A binder at this site on a bacterial DUF2147 domain-containing protein faces mixed chemistry: aromatic and aliphatic side chains lie among acids and bases, across both strands and loops. It must cover oily surface while leaving nearby charges a partner or access to water.

Target: MKKYLVLANFVFFMTQLLSAQSKDAIAGKWENPTKEGRLEIYERDNKFYGKLYWLKNMNDKNGNPKLDEGNPDPTLRNRHILGLEILRKFSYAGENVWDDGEIYDPKSGKIYKCKMTLKDSNTLQIRGYIGFSFLGRTEIWKRVNDAL

Starting nanobody: EVQLVESGGGLVQAGDSLRLSCTASGRIFSDYYMAWFRQAPGKEREFVSVIKLSDGSADYADSVRGRFSISADSAKNTVYLQMNSLKPEDTAVYYCAVIVLRRSLSGLGLSEKIHWGQGTQVTVSS

Structure prediction before any mutation:
Amino acid sequence: MKKYLVLANFVFFMTQLLSAQSKDAIAGKWENPTKEGRLEIYERDNKFYGKLYWLKNMNDKNGNPKLDEGNPDPTLRNRHILGLEILRKFSYAGENVWDDGEIYDPKSGKIYKCKMTLKDSNTLQIRGYIGFSFLGRTEIWKRVNDAL
Amino acid sequence: EVQLVESGGGLVQAGDSLRLSCTASGRIFSDYYMAWFRQAPGKEREFVSVIKLSDGSADYADSVRGRFSISADSAKNTVYLQMNSLKPEDTAVYYCAVIVLRRSLSGLGLSEKIHWGQGTQVTVSS
């Protein structure tokens, strides 16, 4: 009797650890396939977000910081592109999927629906789409480690 | 450069069938999508159907699913929309589109280019 109770508590505890690690596994720093930008993914208010924390080319041709000039809201056009939260409002859907989110493209000023799938601890599949998932495009992003 | 010409529109009665055609001039690659949209008077243009040219897979708006069928003939650079069991609410100008999806130039998102046809009128009387 007692040994089964101890084993049951251990299994329950390990299940809770796996569940928490599963939803938080997407957190961290990621680099796009062309190595032109890096995103930091984090949780806020039970949703997942990503900010553009590094750009290969953060300045325009005149040496000024790139601005969010394509934004449809004219009051936001003077924002720096570096530091923008471009991944927004993803919900963890289980089985390494974060769904129902958005990706903002600062160059076009457009917002696309987006789904993310963690293929392994260092490989993130990001699918942006127009309307429904049939009309979309998939990219593979790689985890980065700033500690070298 | 892609140019699209729709045909096959007309006036029909509720319950009738109609087949729209869209022929593309210019280069069409297998990774393109071809689609139909429609615009009723006083309304925004809305999605109807889409086909992926590489494998022929298709999708539909809920309002037409089961009644409309999209197909492509790659040898003729032509996409078709078979419209069955037509209803007065299907009355609209129907537009063919070619949709090209690319990685955004910034590398952080999706870029789309849509080539539109001139449209063909479909009118369904009750």
């Amino acid at each position: 009797m007692k040994k089964y109770l101890v084993l049951a508590n251990f299994v329950f505890f390990m299940t809770q650890l796996l569940s928490a690690q599963s939803k938080d596994a997407i957190a961290g720093k990621w680099e796009n396939p062309t190595k032109e930008g890096r995103l930091e993914i984090y949780e806020r208010d039970n949703k997942f977000y990503g900010k553009l924390y590094w750009l290969k080319n953060m300045n325009d041709k005149n040496g000024n910081p790139k601005l969010d000039e394509g934004n449809p809201d004219p009051t936001l056009r003077n924002r720096h592109i570096l530091g923008l939260e471009i991944l927004r409002k993803f919900s963890y859907a289980g089985e390494n999927v974060w769904d129902d989110g958005e990706i903002y493209d600062p160059k076009s000023g457009k917002i696309y629906k987006c789904k993310m799938t963690l293929k392994d601890s260092n490989t993130l599949q990001i699918r942006g789409y127009i309307g429904f998932s049939f009309l979309g495009r998939t990219e593979i992003w790689k985890r980065v480690n700033d500690a070298l | 450069e892609v140019q699209l010409v729709e045909s096959g529109g007309g006036l029909v009665q509720a319950g009738d069938s109609l087949r729209l055609s869209c022929t593309a001039s210019g280069r069409i690659f297998s990774d393109y999508y071809m689609a139909w949209f429609r615009q009723a008077p006083g309304k925004e243009r809305e999605f109807v159907s889409v086909i992926k040219l590489s494998d022929g897979s298709a999708d539909y708006a809920d309002s037409v699913r089961g009644r409309f069928s999209i197909s492509a003939d790659s040898a003729k650079n032509t996409v078709y929309l078979q419209m069955n069991s037509l209803k007065p609410e299907d009355t609209a100008v129907y537009y063919c589109a070619v949709i090209v999806l690319r990685r955004s130039l910034s590398g952080l998102g999706l870029s789309e280019k849509i080539h539109w046809g001139q449209g063909t009128q479909v009118t369904v009387s009750s």

All structures and binding outcomes here come from computation, and none was measured at the bench. Numbering is sequential along each chain, not by an antibody scheme. Residues are the nanobody's unless marked as the target's. Each variant is compared with the parent, the best design so far.

## Variant 1

Q: Y33 in CDR1 packs against target F134 and L135 and hydrogen-bonds to the target backbone. R103 in CDR3 forms a salt bridge with target E139, near target R137. What does Y33H + R103F do?

A: Predicted binding is weaker, and the parent stays. No reliable pose emerges, and the loss cannot be assigned to either change.

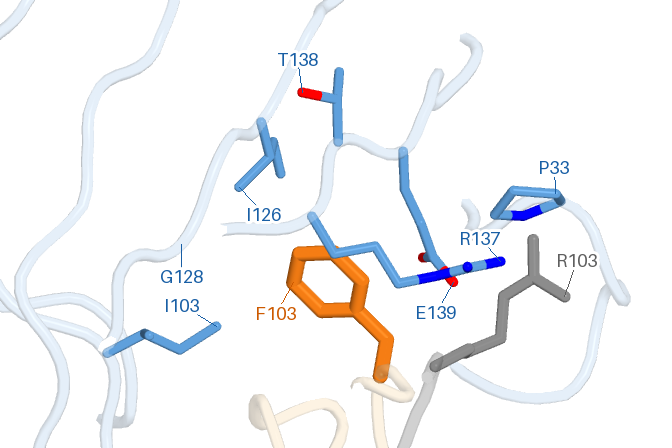
R103F near target I103, I126, R137 and E139, with the old side chain gray, the new one orange and target residues blue. Dashes in these pictures mark polar contacts in a single prediction; the description keeps to bonds found in a majority of the models.

## Variant 2

Q: In CDR3, L105 and S106 touch target K107, S106 hydrogen-bonds to target D105, and G107's backbone bonds to target N32. L110 rests against target Y112, G128, Y129 and R137. How does L105I + S106Y + G107R + L110N fare?

A: It is predicted to bind much more weakly, with no dependable pose. Crowding the loop or losing leucine's hydrophobic contact could be responsible.

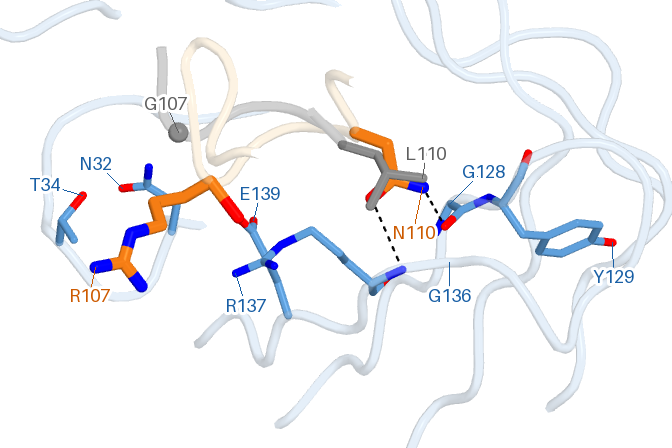
L110N and G107R with target N32, G128, Y129 and R137.

## Variant 3

Q: S106 hydrogen-bonds to target D105 and lies against target K107. What follows from S106D alone?

A: Predicted binding is stronger, and this becomes the parent. D106 forms a salt bridge with target K66. That pairing probably outweighs the lost serine bond and the looser packing of K52 on target F134 and L110 on target Y129.

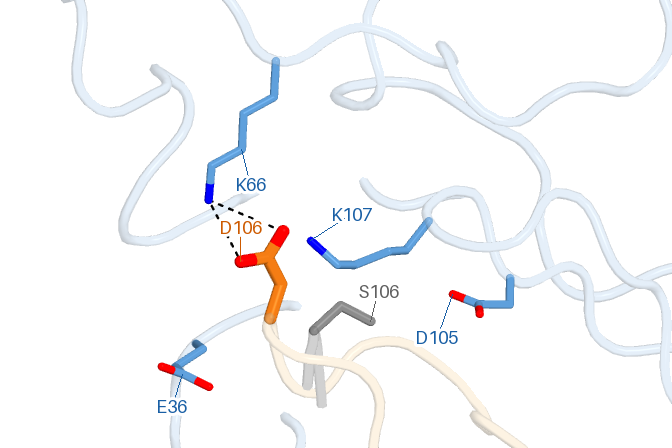
S106D among target E36, K66, D105 and K107.

## Variant 4

Q: D106 pairs with target K66, and L110 contacts target Y112, G128 and R137. What about D106E + L110Y?

A: The pair weakens predicted binding. Yet E106 keeps the salt bridge, while Y110 adds packing on target I103 and hydrogen bonds to the target backbone. These contacts do not explain the loss.

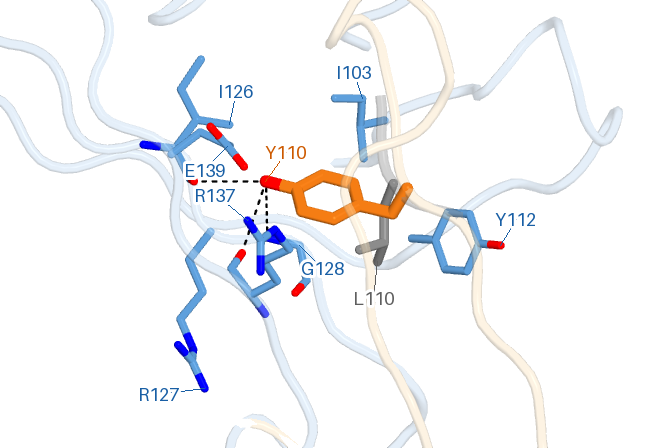
L110Y with target I103, Y112, I126, G128 and R137.

## Variant 5

Q: K52 in CDR2 only grazes target F134. What is the effect of K52R?

A: Predicted binding is essentially unchanged, so the parent stays. R52 packs on target F134 and hydrogen-bonds to its backbone, but also approaches target R127. Repulsion between the arginines may cancel the gain.

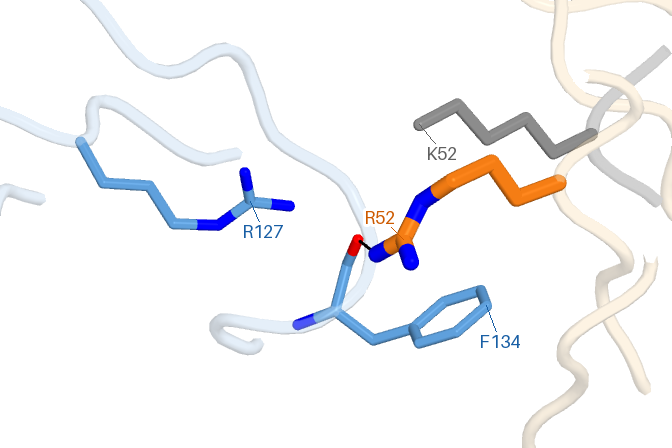
K52R beside target R127 and F134.

## Variant 6

Q: K52 skims target F134. In CDR3, L101 covers target I130, L135 and G136, R102 brushes target R137, and E112 bonds to target K110 and Y112. What happens with K52F + L101I + R102W + E112Q?

A: Predicted binding falls sharply, and the pose is uncertain. Glutamine cannot form E112's salt bridge, which is one possible cause among several.

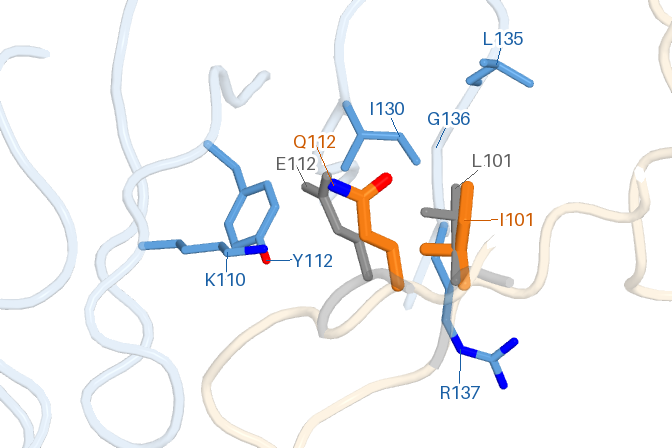
L101I and E112Q with target K110, Y112, I130 and L135.

## Variant 7

Q: In this parent, Y33 lies against target F134 and L135 and hydrogen-bonds to the backbone of target G136. How does Y33I compare?

A: This single change makes predicted binding much weaker and leaves no trustworthy pose. Isoleucine is hydrophobic but has neither ring nor hydroxyl, so tyrosine's shape, hydrogen bonding or both probably matter.

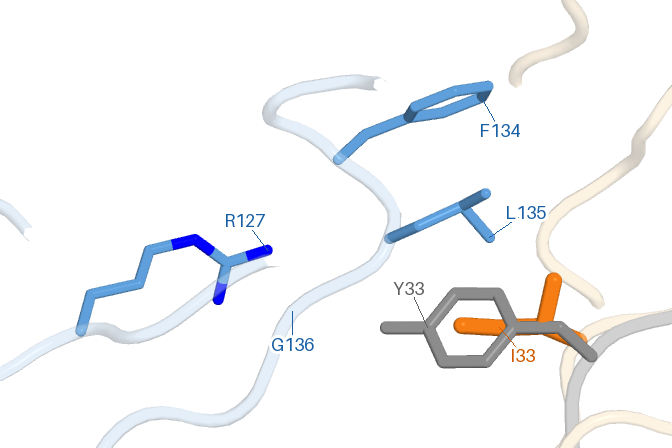
Y33I near target F134, L135 and G136.

## Variant 8

Q: K52 has little contact with target F134, while R103 touches target T34 and pairs with target E139. What does K52Y + R103L bring?

A: Far weaker binding is predicted, without a reliable pose. Leucine may give up the salt bridge for too little packing, or a ring may fit poorly at 52.

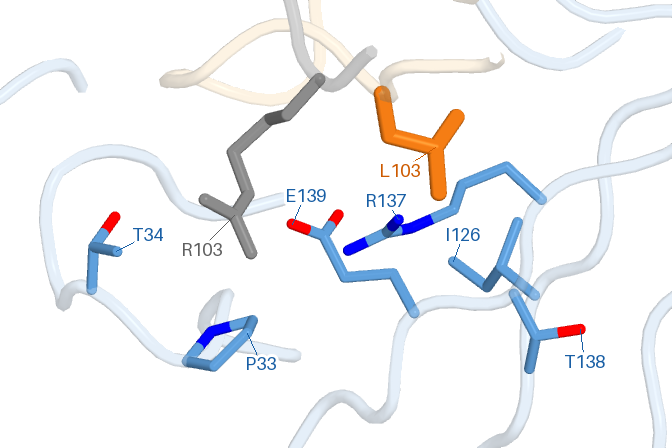
R103L with target T34, I126, R137 and E139.

## Variant 9

Q: S57 in CDR2 grazes target F134, and D106 pairs with target K66. In CDR3, L108 contacts target L52 and L55, and L110 target Y112, G128 and R137. What comes of S57N + D106H + L108G + L110K?

A: Predicted binding is much weaker, and the model cannot place the nanobody with confidence. Removing an acid and both leucines plausibly costs charge pairing and hydrophobic contact together.

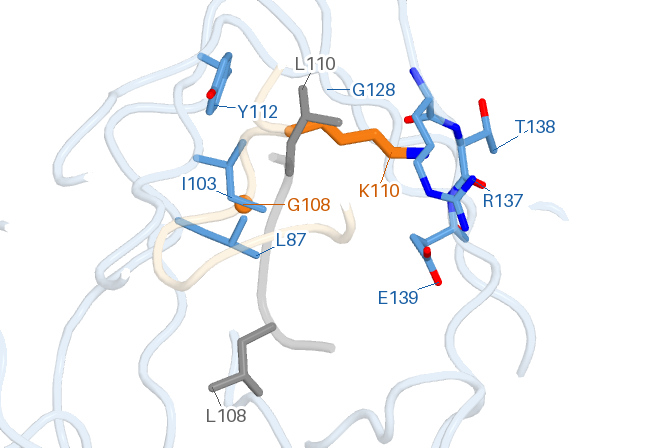
L110K and L108G, overlaid on the parent's pose, with target I103, Y112, G128 and R137.

## Variant 10

Q: L108 sits against target L52 and L55, and L110 against target Y112, G128 and R137. How does L108E + L110R turn out?

A: The prediction is for far weaker binding, with the pose unresolved. Burying charges where leucines packed is probably costly, and target R137 could repel R110.

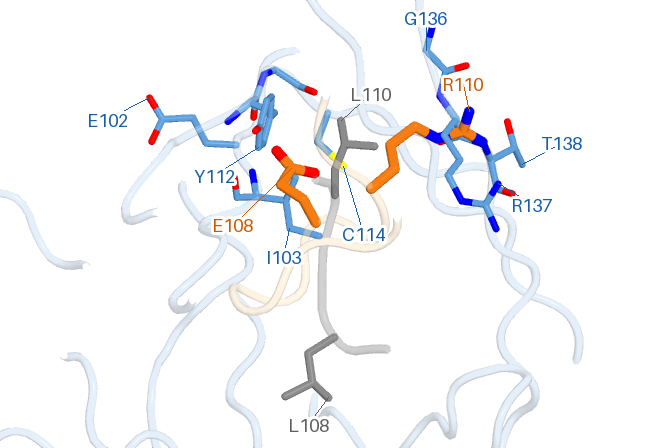
L108E and L110R, overlaid on the parent's pose, with target I103, Y112 and R137.

## Variant 11

Q: L105 touches target K107. E112 pairs with target K110, hydrogen-bonds to target Y112 and packs on target I130. What results from L105P + E112D?

A: Predicted binding strengthens, making this the parent. P105 still touches target K107, and D112 keeps glutamate's contacts while adding a backbone hydrogen bond to target Y112. D106's salt bridge lapses, however. Proline may stiffen the loop, or the shorter acid may draw it closer.

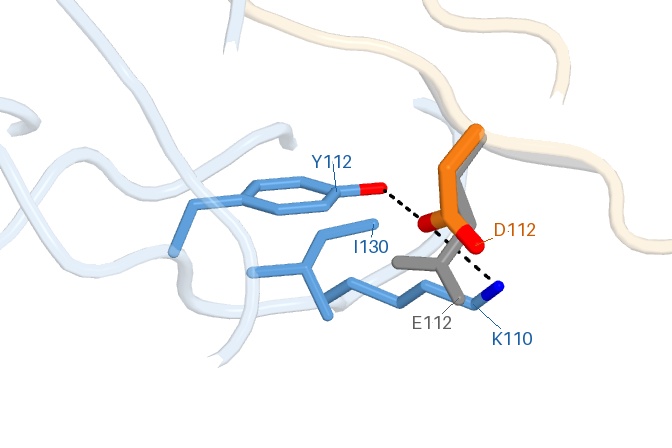
E112D with target K110, Y112 and I130.

## Variant 12

Q: In CDR3, I99 contacts target L135, and L101 target I130, L135 and G136. D106 now grazes target E36 and K107, while L110 meets target Y112, G128 and R137. What does I99Y + L101Q + D106W + L110G do?

A: Predicted binding drops steeply, and no credible pose appears. Disrupted aliphatic packing is a likely cause, though no change is isolated.

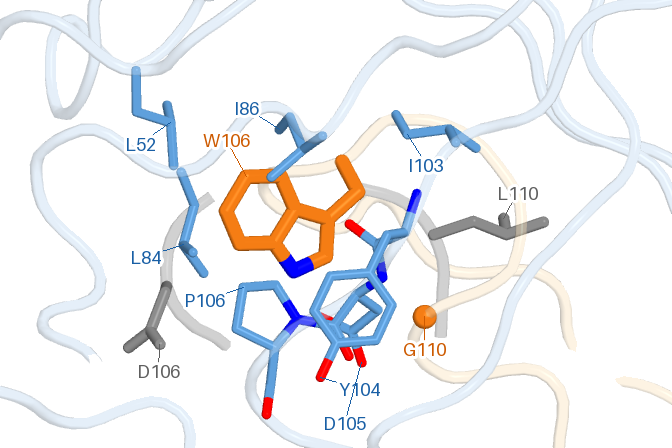
D106W and L110G, overlaid on the parent's pose, with target L52, I86, I103 and D105.

## Variant 13

Q: In CDR2, S57 rests on target F134, and D59 on target F132 and F134. R102 brushes target R137, and D106 target E36 and K107. What about S57E + D59S + R102S + D106K?

A: This variant is predicted to bind more weakly. E57 and S59 keep their predecessors' contacts, S102 and K106 remain peripheral, and L108 shifts from target L55 toward target N32 and G37. The contacts offer no clear cause, though K106 would be a poor neighbor for target lysines.

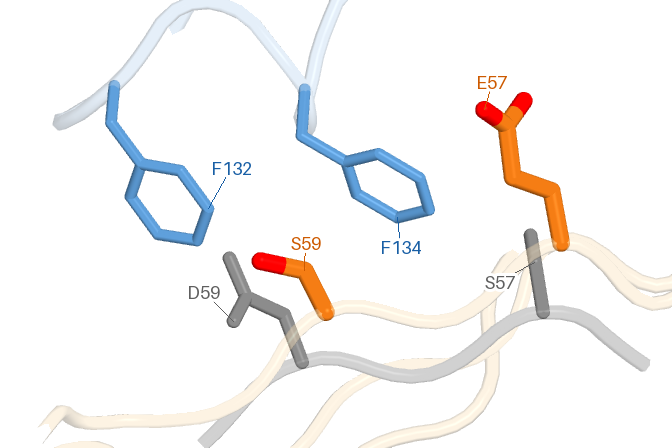
D59S and S57E beside target F132 and F134.

## Variant 14

Q: L108 still contacts target L52 and L55, and L110 target Y112, G128 and R137. How does L108F + L110R compare?

A: Predicted binding is far weaker, with no secure pose. Position 108 stays hydrophobic, so suspicion falls on R110, shared with variant 10, although phenylalanine may also be too bulky.

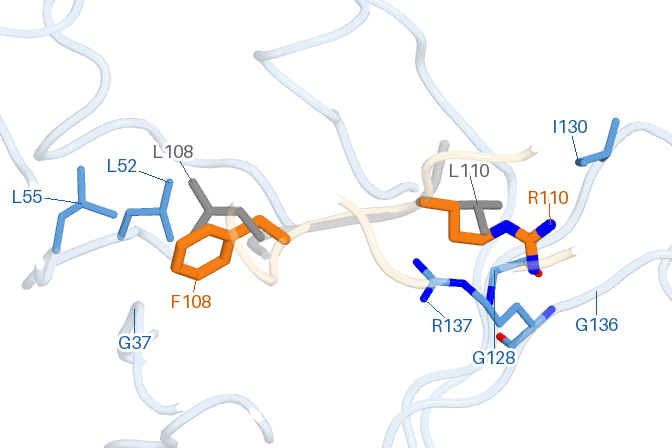
L110R and L108F with target L52, L55, G128 and R137.

## Variant 15

Q: K52 and A58 in CDR2 skim target F134. R103 pairs with target E139 near target R137, and G107's backbone bonds to target N32. What happens with K52R + A58T + R103F + G107N?

A: Stronger binding is predicted, and all four changes are kept. F103 packs on target I103, I126, R137, T138 and E139. N107 hydrogen-bonds to target D105, as S104 no longer does, and touches target P106. R52 repeats its variant 5 contacts, while T58 stays marginal.

Target R137 gains a salt bridge with D31 and a backbone bond with L101, perhaps because R103 no longer repels it, but loses contact with L110. No change earns sole credit. R103F also appears in variant 1, where Y33H or the different parent may explain the loss.

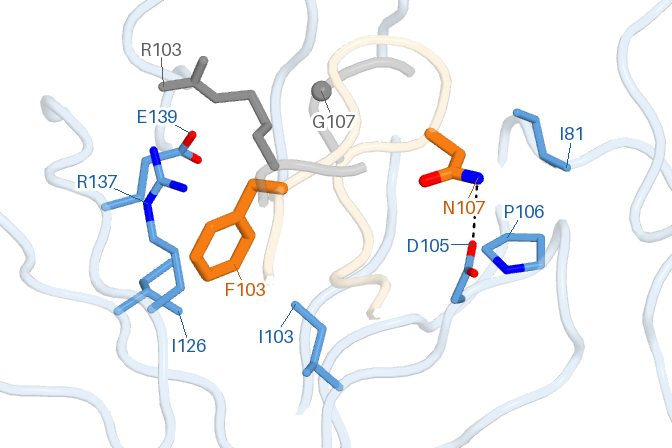
R103F and G107N with target I103, D105, P106, I126, R137 and E139.

## The overall best design

Variant 15 carries K52R + A58T + R103F + L105P + S106D + G107N + E112D. Its predicted binding is much stronger than the starting design's, and its modelled interface is confident, with D106 again paired to target K66.

Final nanobody: EVQLVESGGGLVQAGDSLRLSCTASGRIFSDYYMAWFRQAPGKEREFVSVIRLSDGSTDYADSVRGRFSISADSAKNTVYLQMNSLKPEDTAVYYCAVIVLRFSPDNLGLSDKIHWGQGTQVTVSS

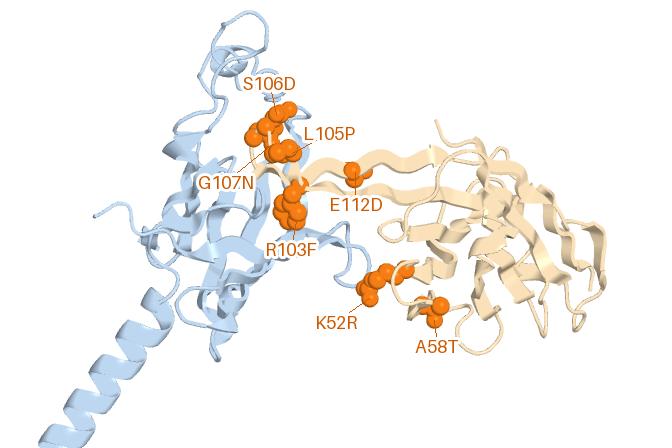
The final complex, with the target pale blue, the nanobody pale orange and side chains that differ from the start as orange spheres.

## What this target wants

The predictions favor covering the target's F132, F134 and L135 with Y33, supported by F47, V50, I99 and L101. They favor leucines at 108 and 110, although neither was changed alone. Acids at 106 and 112 suit target K66 and K110, with aspartate preferred in the best design, and D31 complements target R137. Phenylalanine at 103, proline at 105 and asparagine at 107 are supported only in combination.

The predictions argue against an aliphatic replacement for Y33, and against sets of changes that put charge or glycine at 108 or 110. Extra contacts alone, as variants 4 and 5 show, do not ensure stronger predicted binding.